# Nanobody substitutions against a Mesorhizobium SMa0974 family conjugal transfer regulator

Target sequence: MSKYAAEALVTTPDAGRVRERVCARSREYCNHIAVIGTDTLLQIAEGSATLRPTDEGLRFRVEAMSLVTFYAIRTLVQGSLSATDVAFGESVEWRPVEGGSEDDLTSGGEAKFRGDLNL

Starting nanobody (VHH): QVQLQESGGGLVQAGGSLRLSCVASGRSLSNSVNVWFRQAPGKERKFVAAISKRGTEYAESVKGRFTISRDNAKNTVHLQMNSLKPEDTAVYYCHSLDLRGRVQYWGKGTQVTVSS

Predicted starting complex, target first:
């Protein structure tokens, strides 16, 4: 019943190029791809990966309702990086996100407040 | 109908090796993401390793000792487990997620027991 979320940062001077590569290589797995502000949302199964360009690089956020979907999405998006996107011989470092409750997936919590403003 | 069947578990001495297999029938695993989880008695199910056509991921506790691979011709996912430790003792489950994101499949698990 737990909701799973993790974030990672891929340090790069060219976050836009990395984002395009991840999107292109992940497209066949996606139900939907959307742009929301500066974010690109990849919807995969019942979960998602969000790609946010920053000054330091490309920030990933993966969310899912099941463990299998959560690790599946992490594996797909980090596998879509090239060798030059990640330190040689290393994997992406994922860190848990405390705000990854089911409310975030359903326009909950803080999102419900902003969603109410849109209503 | 898709069926997943794990095999290759057993009793092994610490430092030994086992090779687990997960065979699918009914549809191809080539477009799926496959995940191994393990569960020790009285504990939560924990991630072990995952494989897609784009790459692999390992839990830190098994990195360097376990290798996940996929043989698409045999519709089989393997987990090669080397340098086994008593803390690797668990039931190992093979899970599959359809790339279209609509269906998950589970095996019944295979017991791995590592003795001192």
């Amino acid at each position: 019943m737990s909701k799973y979320a993790a974030e990672a940062l891929v340090t790069t001077p060219d976050a836009g190029r990395v984002r395009e590569r991840v999107c292109a290589r992940s497209r066949e797995y996606c139900n939907h791809i959307a742009v929301i502000g500066t974010d690109t949302l990849l919807q995969i199964a019942e979960g998602s990966a969000t790609l946010r360009p920053t000054d330091e690089g490309l920030r990933f956020r993966v969310e899912a309702m099941s463990l299998v979907t959560f690790y599946a999405i992490r594996t797909l998006v980090q596998g879509s990086l090239s060798a030059t996107d990640v330190a040689f011989g290393e994997s992406v470092e994922w860190r848990p996100v405390e705000g990854g409750s089911e409310d975030d997936l359903t326009s909950g919590g803080e999102a419900k407040f902003r969603g109410d403003l849109n209503l | 109908q898709v069926q997943l069947q794990e095999s290759g578990g057993g009793l092994v001495q610490a430092g030994g090796s086992l090779r687990l297999s997960c065979v699918a029938s009914g549809r191809s695993l080539s477009n799926s993401v496959n995940v191994w989880f393990r569960q020790a008695p009285g504990k939560e199910r924990k991630f072990v390793a995952a494989i897609s056509k784009r790459g692999t991921e390992y839990a830190e506790s098994v990195k360097g000792r376990f290798t996940i691979s996929r043989d698409n011709a045999k519709n089989t996912v393997h987990l090669q487990m080397n340098s086994l430790k008593p803390e690797d003792t668990a039931v190992y489950y093979c899970h599959s997620l359809d790339l279209r994101g609509r269906v998950q499949y589970w095996g019944k698990g295979t017991q791995v027991t590592v003795s001192s």

The site is largely helical. One target stretch supplies Leu67, Val68, Thr69, Tyr71, Ala72, Arg74, Thr75 and Leu76, another supplies Arg25, Glu28 and Tyr29, and loops contribute Ala45, Glu46 and Ser66. The binder covers the first stretch with framework Phe37 and Phe47 and residues from all three complementarity-determining regions (CDRs), while CDR2 also reaches the second. Numbering runs sequentially along each chain, without an antibody scheme.

All structures and binding outcomes here are predictions, with no measurements behind them. Each trial makes substitutions in the working design, the best binder so far, and is compared with it.

## Trial 1: Gly55Ser/Gln104Trp

In CDR2, Gly55 grazes target Thr75. In CDR3, Gln104 hydrogen-bonds to target Ser66 and Thr69 and rests against Val68. The pair is predicted to be tolerated, without a gain, so the working design stays. The binder shifts, Ser55 hydrogen-bonds to target Gln78, and Trp104 finds no lasting partner. The new bond may offset those lost, or the glutamine may contribute little.

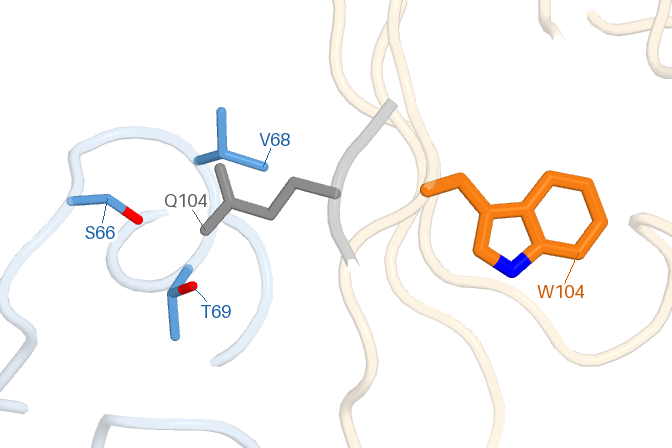
Gln104Trp near target Ser66, Val68 and Thr69, with the old side chain gray, the new one orange and target residues blue. Each close-up shows one of several predicted models, with close polar atoms joined by dashes; some don't hold up in repeat predictions, and the text doesn't count them.

## Trial 2: Gly55Arg/Leu97Thr

Gly55 lies at the edge of target Thr75, while Leu97 in CDR3 packs against target Ala45 and Thr69. The calculation strongly disfavors this combination. Arg55 lies along target Thr75, Gln78 and Gly79, but Thr97 has no steady contact. In the shifted pose, binder Arg54 loses its backbone hydrogen bond to target Arg25 and sits near that residue's positive charge. Lost hydrophobic packing and repulsion could both contribute.

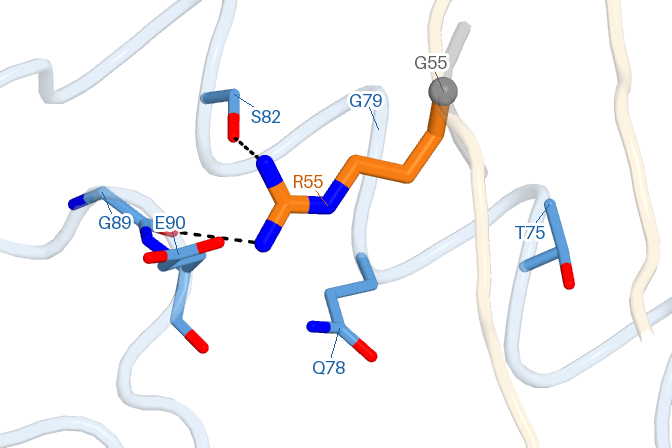
Gly55Arg near target Thr75, Gln78 and Gly79, with the old binder overlaid on the new pose.

## Trial 3: Val33Ile/Leu97Phe

Val33 in CDR1 touches target Ala72 and Leu76, and Leu97 touches Ala45 and Thr69. Enlarging both is predicted to be very damaging. Ile33 keeps only Ala72, Phe97 trades Thr69 for Val68, and binder Val35 loses that same target valine. The extra bulk may disturb a close fit against the helix.

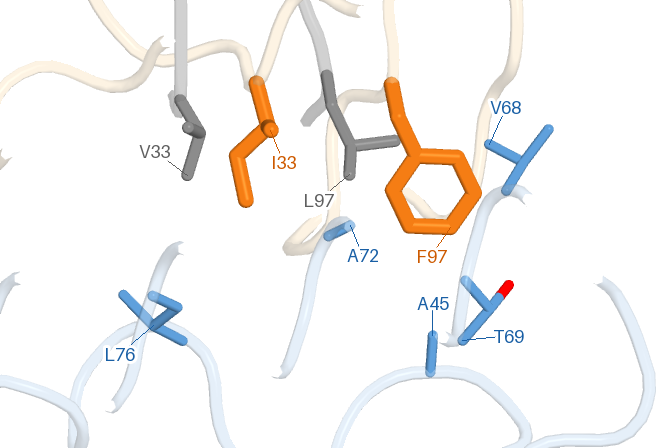
Val33Ile/Leu97Phe beside target Ala45, Val68, Thr69, Ala72 and Leu76.

## Trial 4: His95Leu/Leu97Trp

Both positions are in CDR3, with His95 against target Val68 and Leu97 against Ala45 and Thr69. This variant is disfavored by the calculation. Leu95 retains Val68, and Trp97 spreads across target Ala45, Val68, Thr69 and Ala72. However, binder Val35 and Glu57 lose packing, and Gln104 loses its bond to target Thr69. The large ring may gain its contacts at the expense of other residues.

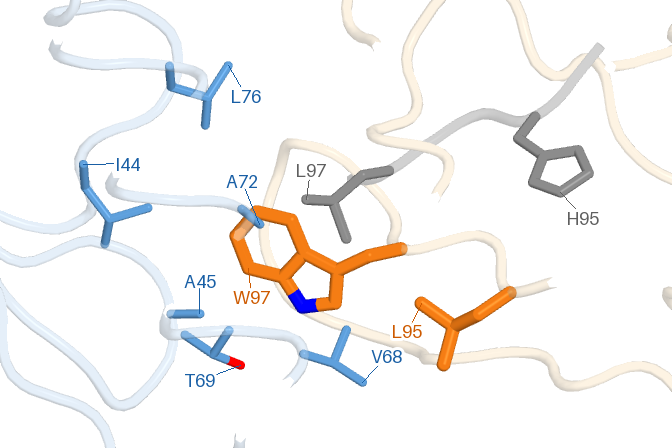
His95Leu/Leu97Trp facing target Ala45, Val68, Thr69 and Ala72.

## Trial 5: Val35Ile/Thr56Ile

Val35 in CDR1 meets target Val68, while Thr56 in CDR2 only brushes Thr75 and Gln78. The predicted effect is neutral, and neither substitution is kept. Ile35 extends to target Tyr71 and Ala72, and Ile56 remains peripheral. There appears to be room for another methylene group at 35, with no evident reward.

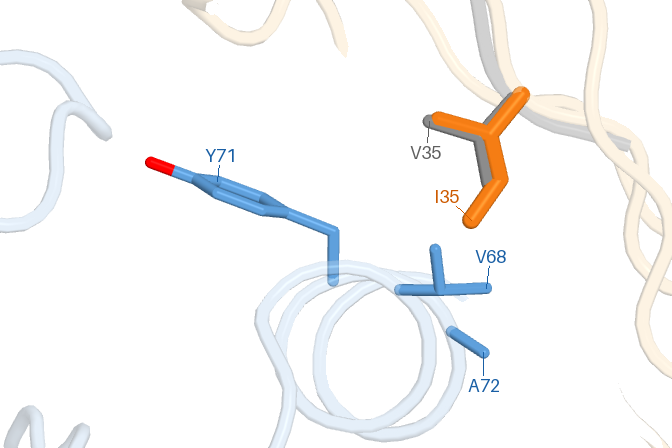
Val35Ile by target Val68, Tyr71 and Ala72, with the old binder overlaid on the new pose.

## Trial 6: Glu57Trp/Leu97Thr

Glu57 in CDR2 forms a salt bridge with target Arg74 and a hydrogen bond with Thr75, packing against both. Leu97 contacts target Ala45 and Thr69. A large loss is predicted. The binder moves, and Trp57 lies against target Thr75, Gln78, Trp94 and Leu117, while Thr97 scarcely reaches Ala72. The new aromatic packing apparently cannot make up for losing both the charge pair and the leucine.

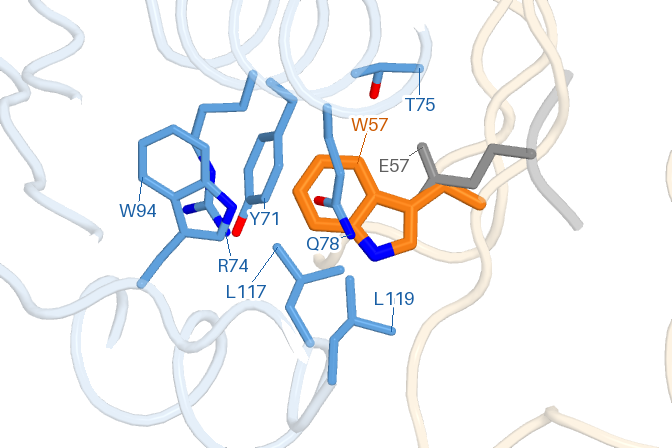
Glu57Trp among target Arg74, Thr75, Gln78, Trp94 and Leu117.

## Trial 7: Ala50Asn/Arg100Lys

Ala50 in CDR2 sits against target Thr75, and Arg100 in CDR3 lightly touches target Asn31. Together the substitutions are strongly disfavored. Asn50 hydrogen-bonds to target Thr75 and the Tyr71 backbone, but binder Glu57 stops packing against Thr75, and Lys100 has no stable partner. The cost of burying a larger, polar group at 50 may outweigh its bonds, though the lysine could share responsibility.

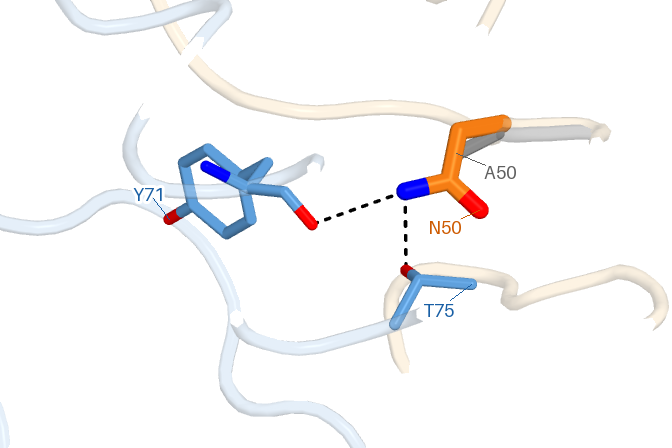
Ala50Asn near target Tyr71 and Thr75, with the old binder overlaid on the new pose.

## Trial 8: Val33Tyr/Arg54Lys

Val33 rests on target Ala72 and Leu76. Arg54 in CDR2 hydrogen-bonds to the target Arg25 backbone and packs against Arg25 and Gly79. The calculation finds this pair highly damaging. Tyr33 contacts target Ala72 and Thr75, while Lys54 contacts Leu76 and Gly79 without the backbone bond. Binder Lys53 also loses its salt bridge to target Glu28, suggesting that the shifted pose loosens CDR2's hold.

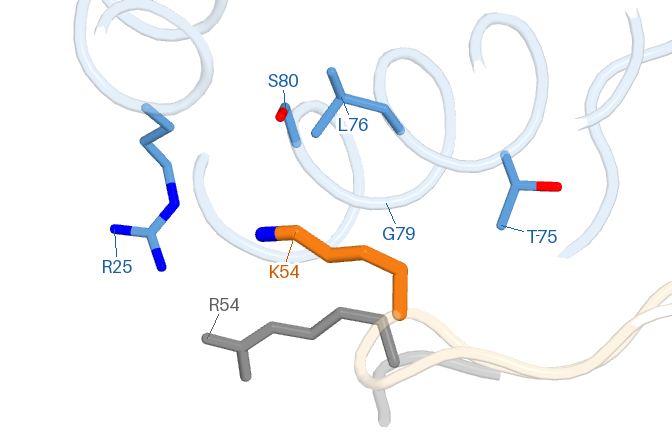
Arg54Lys near target Arg25, Leu76 and Gly79, with the old binder overlaid on the new pose.

## Trial 9: Gly55Arg/Glu57Ala

Gly55 skims target Thr75, and Glu57 bonds to both Arg74 and Thr75. The result is predicted to be damaging. Arg55 packs against target Gln78 and Gly79, while Ala57 gives up the salt bridge and hydrogen bond. As in trial 2, the pose moves and binder Arg54 loses its backbone bond. Making CDR2 more positive probably suits this arginine-bearing surface poorly.

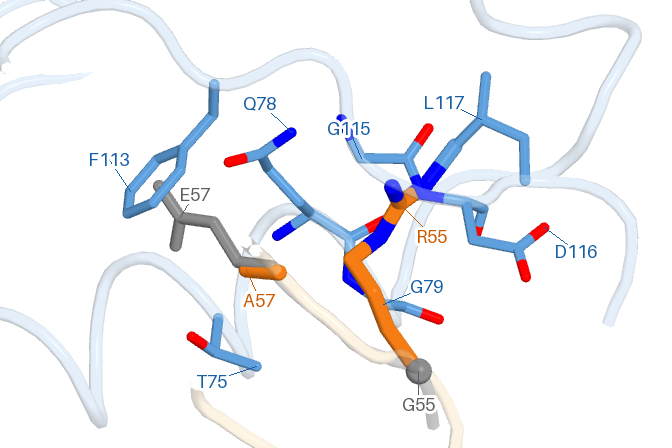
Gly55Arg/Glu57Ala near target Thr75, Gln78 and Gly79, with the old binder overlaid on the new pose.

## Trial 10: Leu99Phe/Gly101Leu

In CDR3, Leu99 leans on target Tyr29 and Gly101 just reaches Ala45. The calculation tolerates the pair without preferring it, and the working design stands. Phe99 contacts target Tyr29, Ile44, Ala45, Ala72, Leu76 and Phe113, while Leu101 makes no steady contact. The shifted pose costs binder Val35, Lys53 and Gln104 interactions, which may cancel the broader packing.

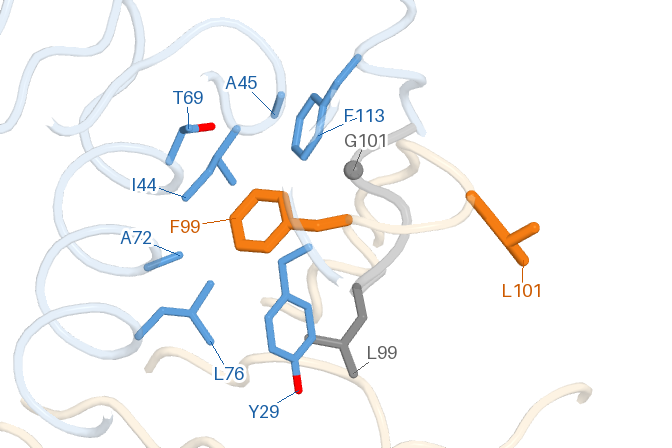
Leu99Phe/Gly101Leu around target Tyr29, Ile44, Ala45 and Phe113, with the old binder overlaid on the new pose.

## Trial 11: Leu99Phe/Gln104Asn

Leu99 contacts target Tyr29, and Gln104 engages Ser66, Val68 and Thr69. Little change is predicted, so neither substitution carries forward. The pose shifts, Phe99 touches only Tyr29 this time, and the shorter Asn104 disengages. Together with trial 1, this suggests that the glutamine's hydrogen bonds are dispensable.

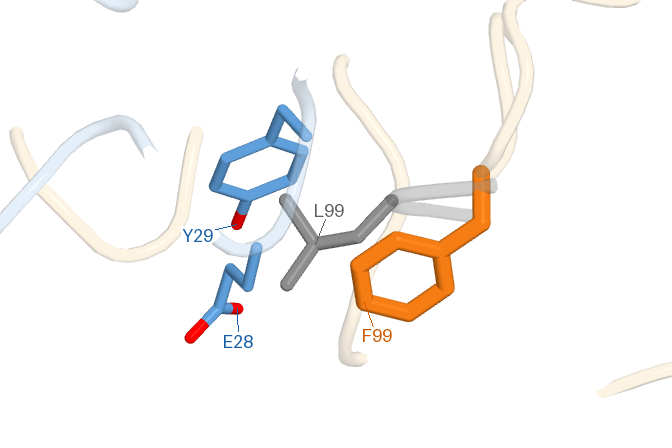
Leu99Phe next to target Glu28 and Tyr29.

## Trial 12: Gly55Leu/Leu97Gln

Gly55 has marginal contact with target Thr75, whereas Leu97 packs against Ala45 and Thr69. This pairing is heavily disfavored. The binder cannot be placed reliably, so new contacts are unknown. A polar amide may be a poor replacement for leucine here, but added bulk at 55 could also matter.

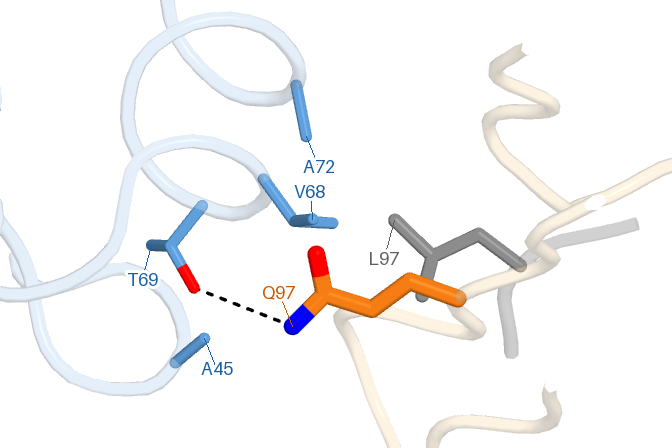
Leu97Gln with target Ala45, Val68, Thr69 and Ala72.

## Trial 13: Ala50Gln/Gly55Ser

Both residues face target Thr75, Ala50 closely and Gly55 loosely. The predicted damage is severe, and no dependable binding arrangement emerges. Since Ser55 is tolerated in trial 1, suspicion falls on Gln50. Like trial 7, this suggests little room for an amide against the helix.

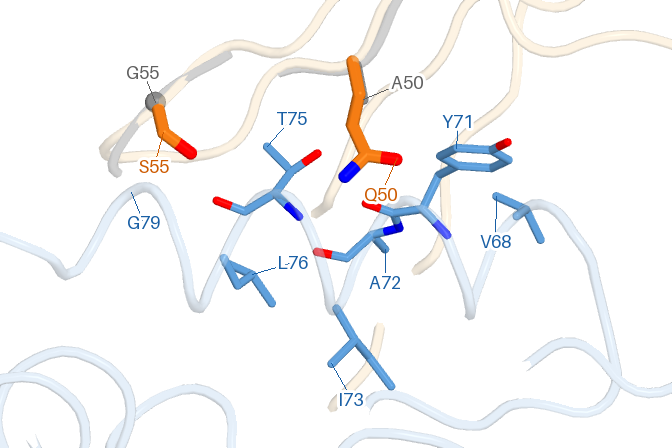
Ala50Gln/Gly55Ser near target Tyr71, Ala72 and Thr75, with the variant overlaid on the earlier pose.

## Trial 14: Arg54His/Leu97Phe

Arg54 bonds to the target Arg25 backbone and touches Gly79, while Leu97 meets Ala45 and Thr69. The calculation disfavors the pair. His54 preserves the bond and adds target Leu76, and Phe97 covers Ala45, Val68 and Thr69. Yet the pose shifts, and binder Val33, Val35 and Gln104 lose contacts. Val35 loses target Val68 in every trial with a ring at 97, consistent with crowding.

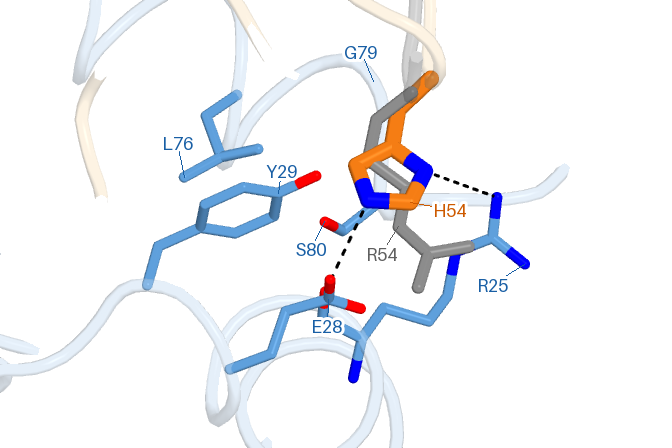
Arg54His beside target Arg25, Leu76 and Gly79.

## Trial 15: Lys53Arg/Gln104Lys

Lys53 in CDR2 forms a salt bridge with target Glu28 and touches Tyr29. Gln104 bonds to target Ser66 and Thr69 and touches Val68. The combination is predicted to be advantageous and becomes the working design.

In a shifted pose, Arg53 keeps the Glu28 bridge. Lys104 retains target Ser66 and Val68, gains a salt bridge to Glu46 and packs against Phe113. Backbone hydrogen bonds also join binder Lys104 to target Ala111, and binder Arg102 to target Phe113. The added charge pair and backbone pairing are plausible causes, although neither substitution is tested alone.

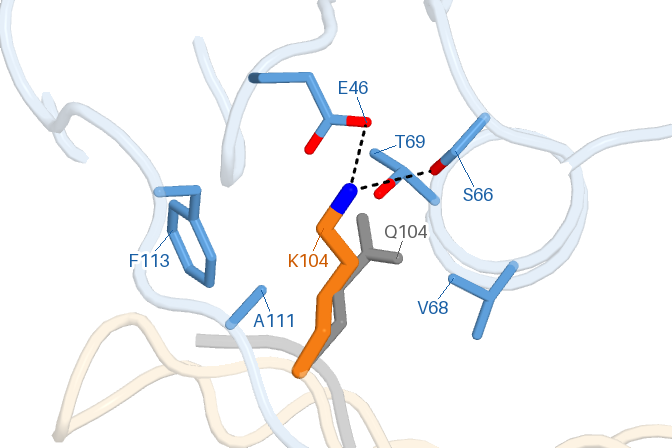
Gln104Lys near target Glu46, Ser66, Ala111 and Phe113, with the old binder overlaid on the new pose.

## Trial 16: Arg102Leu/Val103Ile

In CDR3, Arg102 now packs against target Phe113 and pairs with its backbone, while Val103 touches Glu110. These substitutions are predicted to be damaging. The binder moves, Leu102 contacts target Ala45 instead, and Ile103 disengages. Lys104 also loses its bond to target Ala111. Weaker contact with this target segment may account for the decline.

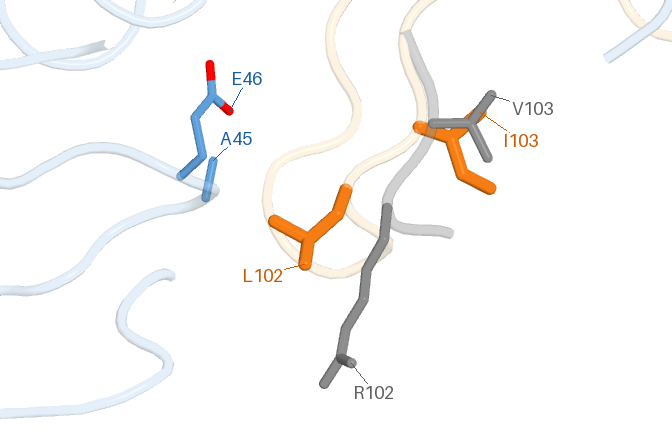
Arg102Leu/Val103Ile near target Ala45 and Glu46, with the old binder overlaid on the new pose.

## Trial 17: Glu57Asp/Leu97Ile

Glu57 bonds to target Arg74 and Thr75, and Leu97 now rests against Thr69, Ala72 and Phe113. The calculation favors this pair, which joins Arg53 and Lys104 in the working design.

Asp57 keeps the Arg74 salt bridge and Thr75 packing, though not the hydrogen bond. Ile97 sits on target Val68 and Thr69, and the shifted pose brings binder Arg54 against target Leu76. Both substitutions preserve their chemistry while altering shape, which may improve the fit. The contacts do not fully explain the gain: binder Arg102 and Val103 lose target Phe113 and Glu110 here too, so those interactions appear not to be essential.

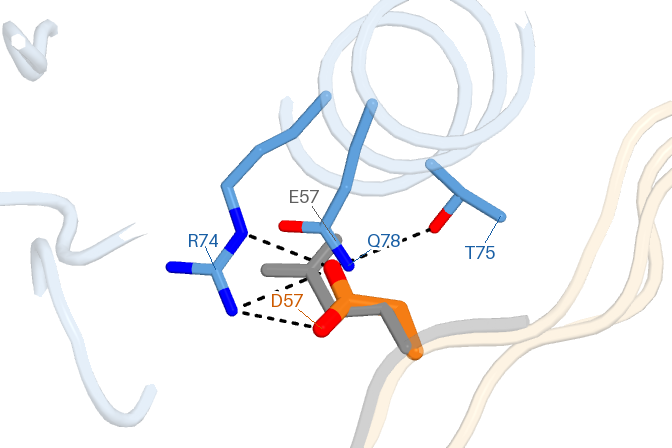
Glu57Asp by target Arg74, Thr75 and Gln78, with the old binder overlaid on the new pose.

## Trial 18: Ser52Asp/Arg100Trp

Ser52 in CDR2 grazes target Thr75 and Leu76, and Arg100 now hydrogen-bonds to the target Glu28 backbone. The change is predicted to be very damaging and yields no trustworthy placement. A carboxylate beside Leu76 could be costly, as could replacing the arginine with a bulky ring; the two cannot be separated.

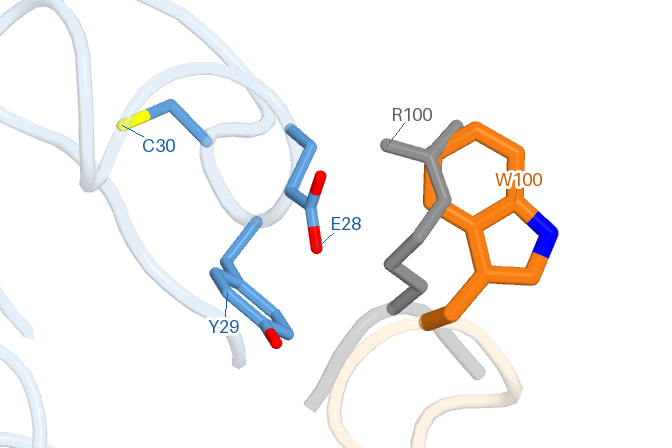
Arg100Trp near target Glu28, Tyr29 and Cys30, with the variant overlaid on the earlier pose.

## The final design

The best design overall carries Lys53Arg/Glu57Asp/Leu97Ile/Gln104Lys. The calculation favors it over the start and models its interface with confidence.

Final sequence: QVQLQESGGGLVQAGGSLRLSCVASGRSLSNSVNVWFRQAPGKERKFVAAISRRGTDYAESVKGRFTISRDNAKNTVHLQMNSLKPEDTAVYYCHSIDLRGRVKYWGKGTQVTVSS

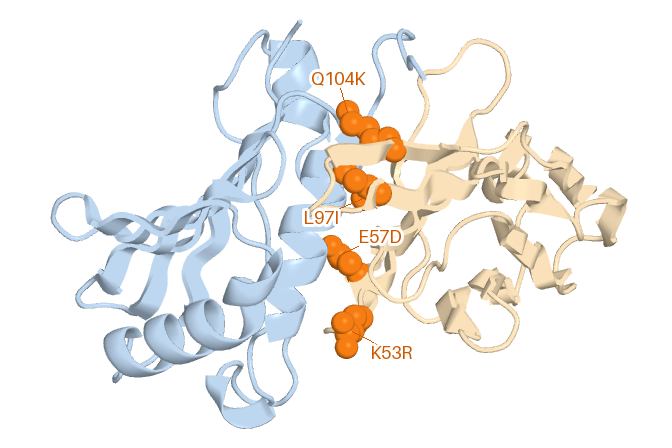
The final complex, with the target pale blue, the binder pale orange and side chains that differ from the start as orange spheres.

## What this target wants from a binder

The predictions favor close hydrophobic packing along the target helix from Leu67 to Leu76. Binder Phe37 and Phe47 cover target Tyr71, while Val35, Phe37, His95 and Ile97 surround target Val68. They favor keeping binder Val33 and Ala50 small and position 97 aliphatic, as isoleucine or leucine. Isoleucine at 35 and phenylalanine at 99 are tolerated without evident benefit.

Around this core, the predictions favor an acid at binder position 57 opposite target Arg74 and a base at 53 opposite Glu28. Binder Arg54 and Arg100 bond to the target backbone at Arg25 and Glu28. Lysine at 104 belongs to a favored pair, but its final contacts are target Ser66 and Val68, so the Glu46 bridge should not be relied on.

The calculation disfavors variants with aromatic or polar residues at 97, amides at 50, larger residues at 33, arginine or leucine at 55, or no acid at 57. Because every trial pairs substitutions, these preferences are inferences. Across them, extra contacts alone bring no predicted gain, and the favored designs preserve the existing charge pairs and a compact hydrophobic core.